# Reading a Helical Interface: A Minibinder Against a DUF4252 Protein

## The target and its site

The target was a DUF4252 domain-containing protein from Crocinitomicaceae; the sequence used may be one domain of it. DUF marks a domain of unknown function.

Target sequence: MQPPKNLLNFNVLILTLVFTMGTTTAHPIDDYFKKHKNDHEMESKIVPPKIASQVVDKDYPEAIAILKSMSALRYLNYYGDLNQIKKYAKQALAAKGSYPLLLEKKEENRNIKVFGIKKNGLVRRLFAVVQSKTQFLLIIGKGKLSNTQVQYLPILAKEL

The site combined two kinds of surface. Lys34, Lys37, Lys45 and Arg74 supplied positive charge, while Ile46, Val47, Pro48, Ile51, Ala52, Val55 and Leu160 supplied hydrophobic surface.

The binder was a 75-residue helical minibinder.

Starting binder sequence: MTFLEQVMELIAQLKRADSDTAEALLEKATRLHRAVERRKRKAGGGDEEEIEKLEQQLFIVELIQKKLRRIIAAQ

Its helix 3 made most of the contacts. Glu48, Glu52, Glu55 and Glu62 formed salt bridges with the target's basic residues, and Phe59, Ile60, Leu63 and Ile64 covered hydrophobic ones. Helix 1 added a few contacts, including Ile11 on the target's Val55. No assay was run: the structures and the effects on binding alike were computed, not measured. Each mutant was compared with the baseline, the best design so far.

## Helix 2

The first mutant carried Lys42→Ala. With this substitution in the binder, binding to the target was predicted to stay about the same, so the baseline was kept. Lys42 sat on helix 2 and had no steady contact with the target, and neither did Ala42. The binder's Leu4 lost its packing on the target's Leu15. Removing a charged side chain that touched nothing would be expected to matter little.

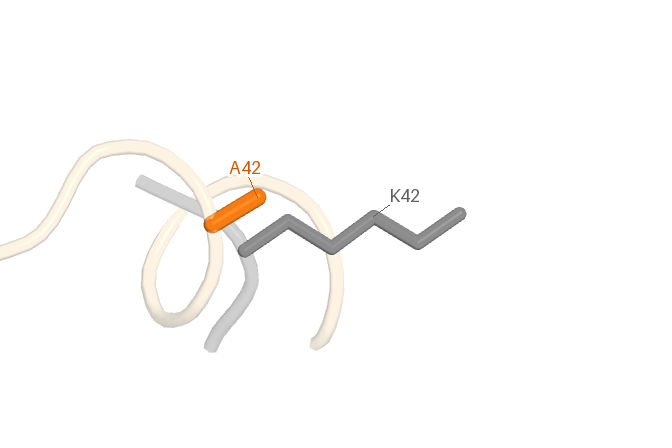
Close-up of binder Lys42→Ala, old side chain gray and new one orange; no target residue (blue) is close enough to be drawn. The close-ups each come from a single predicted structure, whose polar contacts are dashed; the text goes by what most predictions agree on, which may be fewer bonds.

## Helix 3, facing Lys34, Lys37 and Ile46

The next substitution was Glu55→Lys. What it produced, where the target was concerned, was much weaker predicted binding, and the baseline stood. Glu55 had formed a salt bridge with the target's Lys37 and packed against its Ile46. For Lys55, the model gave no placement that could be trusted. The likely problem was charge: the substitution set a positive side chain near a positive target residue.

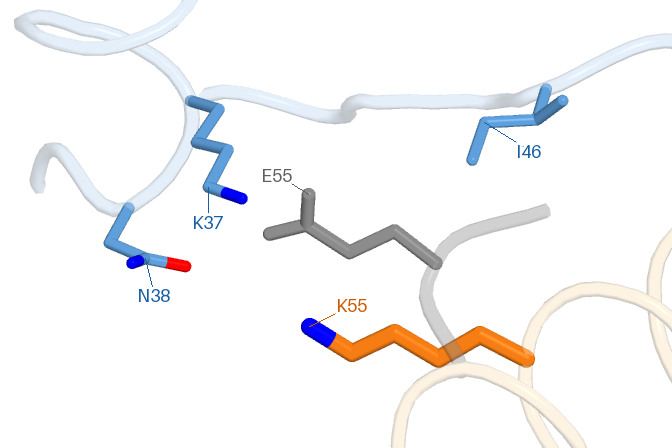
Close-up of binder Glu55→Lys, with target residues Lys37, Asn38 and Ile46.

One position along, the mutant was Gln56→Leu. Under this substitution, predicted binding was far worse, and the baseline did not change. Gln56 had packed against the target's Ile46 and Pro48. Leu is similar in size and hydrophobic, so it might have been expected to suit them, yet no reliable pose emerged. The contacts do not explain the loss; the clearest chemical difference was the missing polar group.

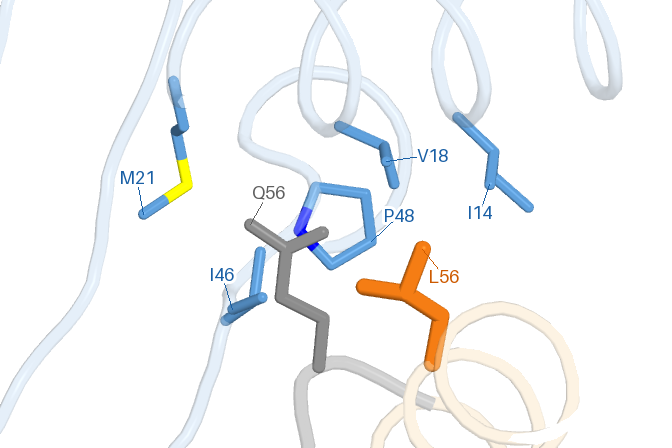
Close-up of binder Gln56→Leu, with target residues Ile14, Val18, Met21, Ile46 and Pro48.

Scored next: Glu48→Lys. Verdict: a large predicted loss, with the baseline retained. Glu48, near the start of helix 3, had packed against the target's Lys34 and formed a salt bridge with it. The mutant's own pose was too uncertain to read contacts from. As at position 55, replacing a negative charge with a positive one beside a target Lys probably turned attraction into repulsion.

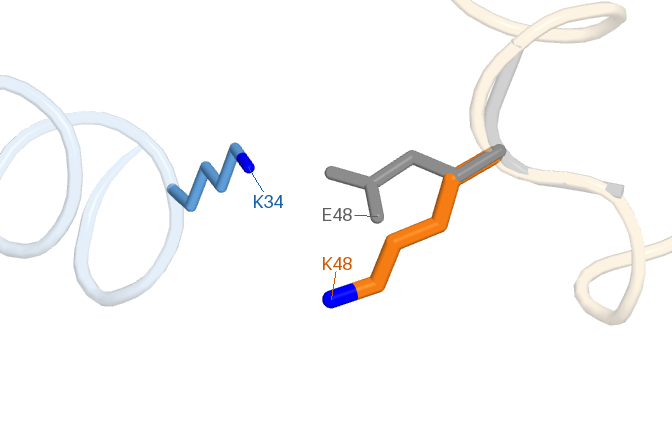
Close-up of binder Glu48→Lys, the variant laid onto the earlier design's pose, with target residue Lys34.

## Helix 3, toward Val55 and Leu160

Further along the helix came Lys67→Glu. Put simply, this substitution was predicted to make the binder stick to the target far less tightly, so it was not carried forward. The Lys67 side chain had hydrogen-bonded to the backbone of the target's Val55. No dependable arrangement was modelled for Glu67. Loss of the positive charge is a plausible cause.

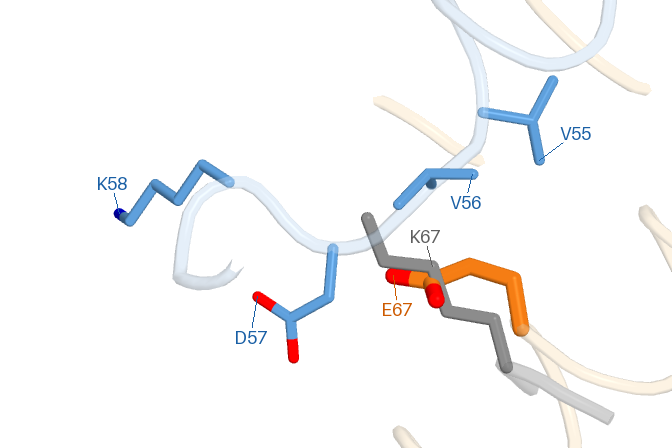
Close-up of binder Lys67→Glu, with target residues Val55, Val56, Asp57 and Lys58.

Gln56 was then changed again, this time as Gln56→Phe. With Phe introduced into the binder, binding to the target was predicted to weaken greatly, and the baseline remained. Gln56 had rested on the target's Ile46 and Pro48; the position of Phe56 could not be modelled with confidence. Phe, like Leu, lacks a polar group, and it is also bulkier, so either property may have counted against it.

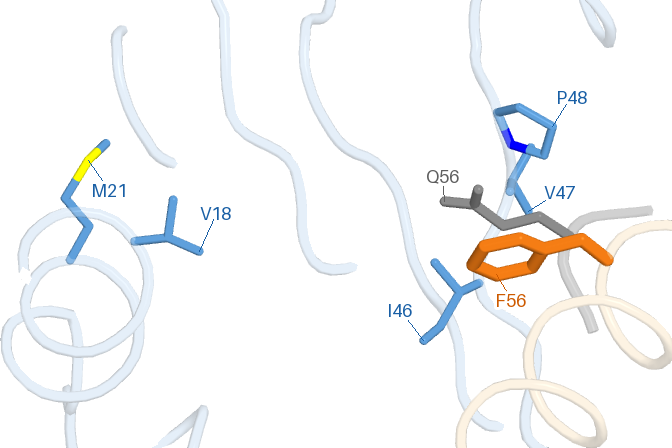
Close-up of binder Gln56→Phe, with target residues Val18, Met21, Ile46, Val47 and Pro48.

The next mutant carried Lys66→Glu. What this substitution produced was much weaker predicted binding, leaving the baseline in place. The Lys66 side chain had hydrogen-bonded to the backbone of Leu160, at the target's C-terminal end. The model did not settle on a trustworthy pose with Glu66. Here too, the positive charge had been lost, and a negative one put in its place.

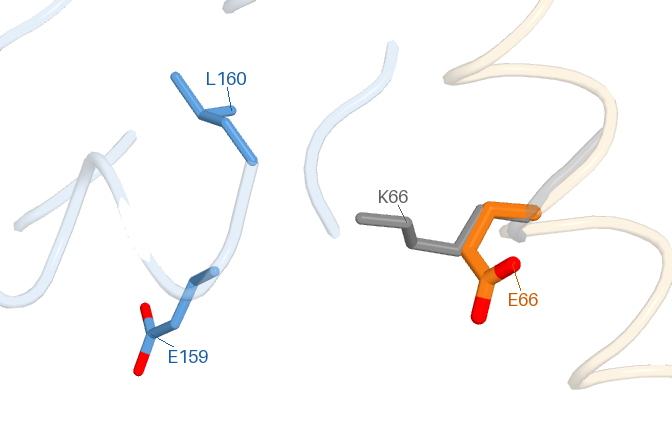
Close-up of binder Lys66→Glu, with target residues Glu159 and Leu160.

At the neighboring position, the substitution was Lys67→Leu. Under it, predicted binding was far worse, and the baseline was unchanged. Leu cannot make the side-chain hydrogen bond that Lys67 had made to the backbone of the target's Val55, and the mutant's pose was again unreliable. Leu67 and Glu67 differ greatly, but both lack the positive charge of Lys, which may be what they had in common.

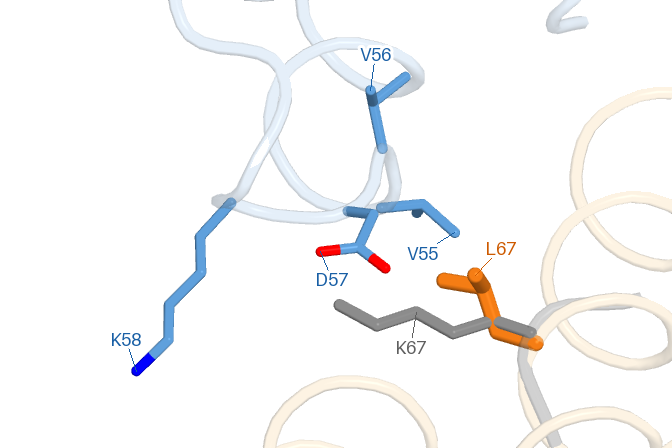
Close-up of binder Lys67→Leu, with target residues Val55, Val56, Asp57 and Lys58.

Lys66→His was scored next. Verdict: a large predicted loss, and no new baseline. Lys66's hydrogen bond to the backbone of the target's Leu160 disappeared, and His66 made no steady contact in its place. The binder's Leu4 also lost its packing on the target's Leu15, as it had in the Lys42→Ala mutant, where predicted binding held. The missing contact at Leu160 is therefore the likelier clue.

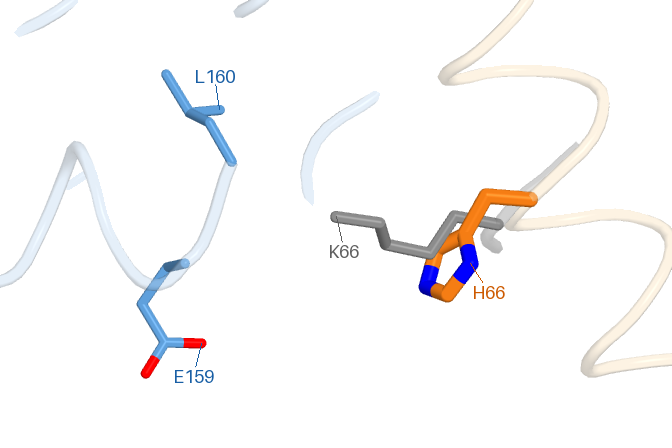
Close-up of binder Lys66→His, with target residues Glu159 and Leu160.

## Helix 1 beside Gln54 and Val55, and helix 3 beside Phe19

On helix 1, the substitution was Lys15→Tyr. Put simply, it was predicted to make the binder hold the target far less tightly, so the baseline was kept. Lys15 had been only at the edge of contact with the target's Gln54. The Tyr15 side chain hydrogen-bonded to the backbone of Gln54 and packed against the target's Lys58. More contacts accompanied a worse prediction, and the contacts do not explain why.

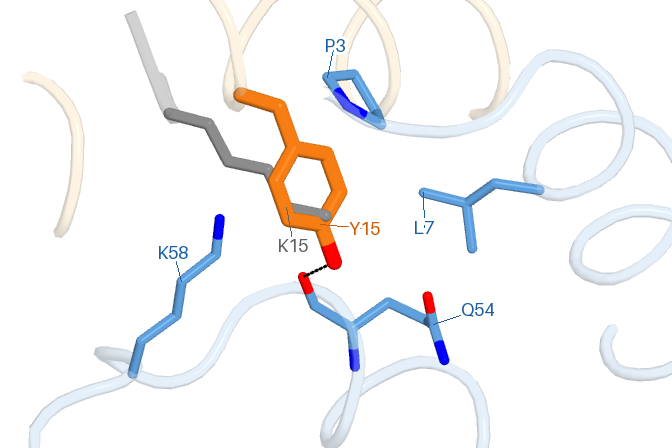
Close-up of binder Lys15→Tyr, with target residues Pro3, Leu7, Gln54 and Lys58.

Back on helix 3, the mutant carried Lys53→Asp. With Asp in the binder, binding was predicted to stay about the same, and the baseline was not replaced. Lys53 had packed against the target's Phe19, whereas Asp53 made no steady contact. That packing was probably worth little, since losing it, along with a reversal of charge, left the prediction level.

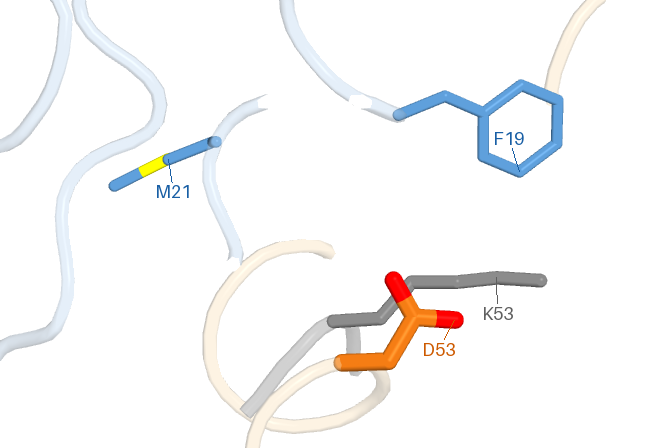
Close-up of binder Lys53→Asp, with target residues Phe19 and Met21.

The next substitution, on helix 1, was Leu14→Tyr. What it produced was tighter predicted binding, and this mutant became the new baseline. Leu14 had only grazed the target's Val55; Tyr14 packed against it. The binder's Lys15 also gained packing and a hydrogen bond to the target's Gln54. In exchange, Leu4 lost Leu15, Leu63 lost Ala52, and Lys67 lost its hydrogen bond to the backbone of Val55. The larger aromatic side chain probably covered Val55 better.

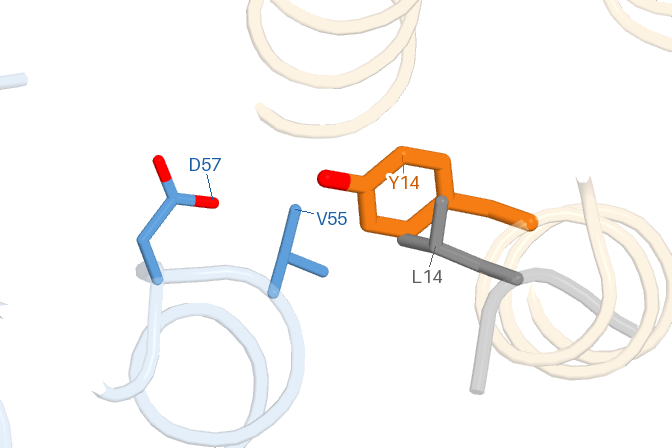
Close-up of binder Leu14→Tyr, with target residues Val55 and Asp57.

## Helix 3, around Ile46 and Pro48

With Tyr14 in the baseline, the next mutant added Gln56→Glu. Under this substitution, predicted binding was essentially unaffected, so the baseline stayed as it was. Glu56 packed against the target's Ile46 and Pro48, just as Gln56 had. Nearby, the binder's Phe59 lost its packing on Pro48. Glu is close to Gln in size and also polar, which probably let it fill the same place.

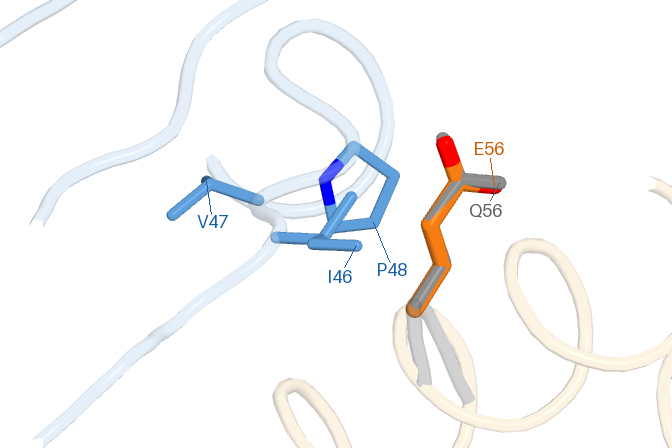
Close-up of binder Gln56→Glu, with target residues Ile46, Val47 and Pro48.

Phe59→Tyr was scored next. Verdict: a large predicted loss, with the baseline retained. Phe59 had packed against four target residues, Lys45, Val47, Pro48 and Leu160. With Tyr59, no firm pose was found. The substitution added a single hydroxyl group, and a polar group was probably unwelcome among mostly hydrophobic neighbors.

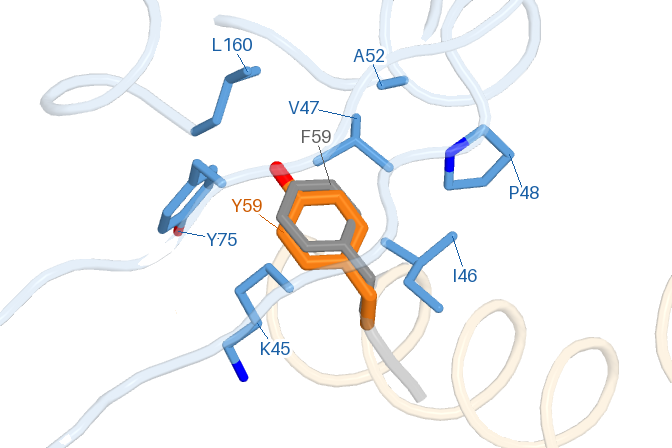
Close-up of binder Phe59→Tyr, with target residues Lys45, Ile46, Val47, Pro48, Ala52, Tyr75 and Leu160.

The following mutant carried Gln56→Tyr. Put simply, this was predicted to make the binder stick to the target much less tightly, and the baseline stood. Gln56 had again been packing against the target's Ile46 and Pro48, but the model could not place Tyr56 convincingly. Tyr does have a polar hydroxyl, so polarity alone was evidently not enough; its aromatic bulk may have been the obstacle.

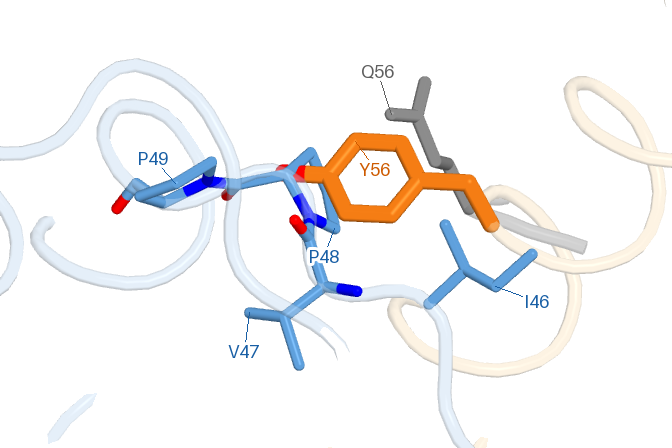
Close-up of binder Gln56→Tyr, the variant laid onto the earlier design's pose, with target residues Ile46, Val47, Pro48 and Pro49.

## Helix 1, over Ile51 and Val55

On helix 1, the substitution was Ile11→Val. With Val in the binder, binding to the target was predicted to improve, and the mutant became the new baseline. Val11 kept the packing on the target's Val55 that Ile11 had made. The binder's Met8 gained packing on the target's Ile51, while Lys15 lost its packing on Gln54. The slightly smaller side chain may have made room for Met8 to join the interface.

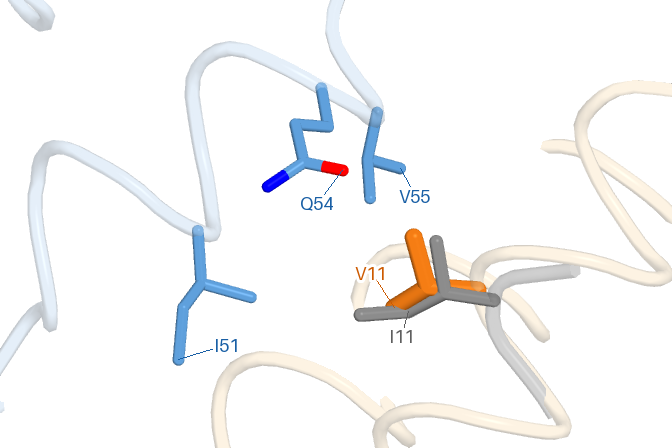
Close-up of binder Ile11→Val, with target residues Ile51, Gln54 and Val55.

## Helix 3, from Lys37 to Leu160

On this baseline, with Val11 and Tyr14, the mutant carried Gln56→Lys. What it produced was essentially unaltered predicted binding, so the baseline was kept. Lys56 packed against the target's Ile46 and Pro48, as Gln56 had. Gln, Glu and Lys differ in charge but share a flexible chain with a polar end, which is probably what the position tolerated.

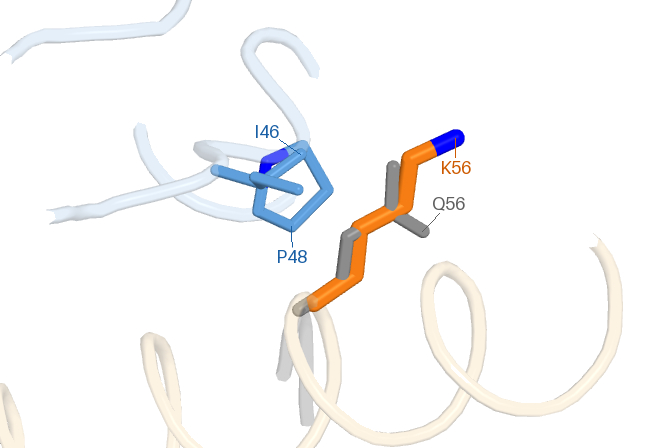
Close-up of binder Gln56→Lys, with target residues Ile46 and Pro48.

Position 55 was revisited with Glu55→Met. Under this substitution, predicted binding was about the same, and the baseline did not move. Met55 gave up the salt bridge with the target's Lys37 but kept Ile46 and added Ser44. Elsewhere, the binder's Glu48 formed a salt bridge with Lys37, and Leu4 packed against the target's Leu15 and Phe19. Those gains may have offset the lost salt bridge; unlike Lys55, Met55 brought no positive charge.

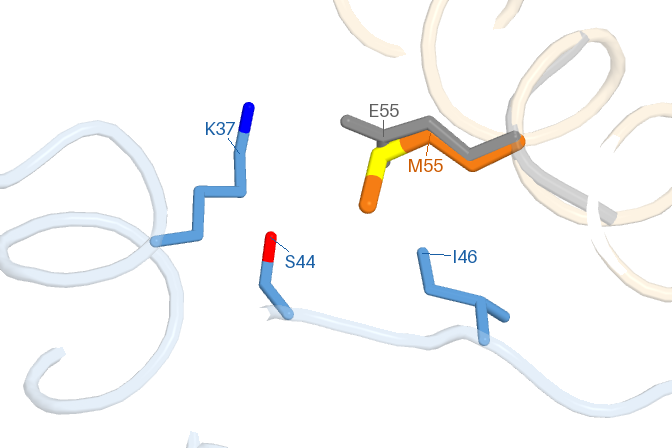
Close-up of binder Glu55→Met, the old binder laid onto the new pose, with target residues Lys37, Ser44 and Ile46.

Lys66→Trp was then scored. Verdict: a predicted loss, plain but not among the largest, and the baseline was retained. The hydrogen bond to the backbone of the target's Leu160 was gone, and Trp66 found no steady contact. Phe59 and Leu63 also lost their packing on Leu160, and Glu55 lost its salt bridge with Lys37. Phe59 gained Tyr75 and Lys15 gained Gln54. Like Glu and His, Trp probably could not replace the long, charged Lys.

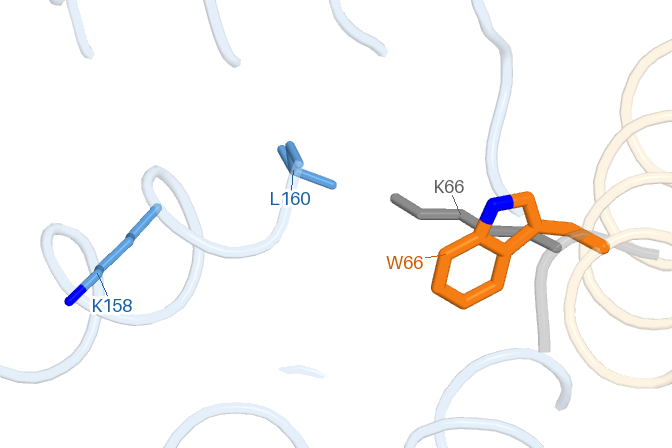
Close-up of binder Lys66→Trp, with target residues Lys158 and Leu160.

## The best design

The overall best design carried Leu14→Tyr and Ile11→Val. It was predicted to bind far better than the starting binder, and its modelled interface was confident.

Final binder sequence: MTFLEQVMELVAQYKRADSDTAEALLEKATRLHRAVERRKRKAGGGDEEEIEKLEQQLFIVELIQKKLRRIIAAQ

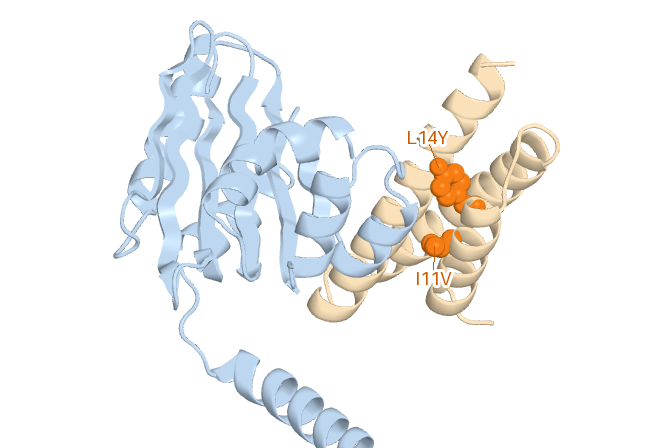
The whole final complex, target pale blue and binder pale orange, with the side chains that differ from the start as orange spheres.

## What this target wants from a binder

The predictions favored a helix 3 that matched the target's mixed surface. Near Lys34 and Lys37, they disfavored positive charge: Lys was predicted to be very costly at positions 48 and 55. Glu suited position 55, but Met did about as well, so the salt bridge there was not strictly required. Glu52 and Glu62 formed salt bridges with Arg74 and Lys45, though neither was tested by substitution.

At position 56, over Ile46 and Pro48, the predictions favored flexible polar side chains (Gln, Glu or Lys) and disfavored Leu, Phe and Tyr. Position 59 favored Phe, and even the added hydroxyl of Tyr was predicted to be harmful. Ile60, Leu63 and Ile64 continued the hydrophobic surface but were never varied.

Positions 66 and 67 favored Lys over every alternative tried. At 66, the hydrogen bond to the backbone of Leu160 offers a plausible reason. At 67, the reason is less certain, because the comparable bond to Val55 was lost in the improved Leu14→Tyr mutant.

On helix 1, the predictions favored Tyr at 14 and Val at 11, both packed against Val55. Tyr was no general remedy, however: at 15, one position along, it was predicted to be very harmful despite making new contacts. Positions 42 and 53 appeared tolerant, each on the evidence of one substitution. The broader lesson is to match charge and polarity to the local surface, and not to judge a design by its number of contacts alone.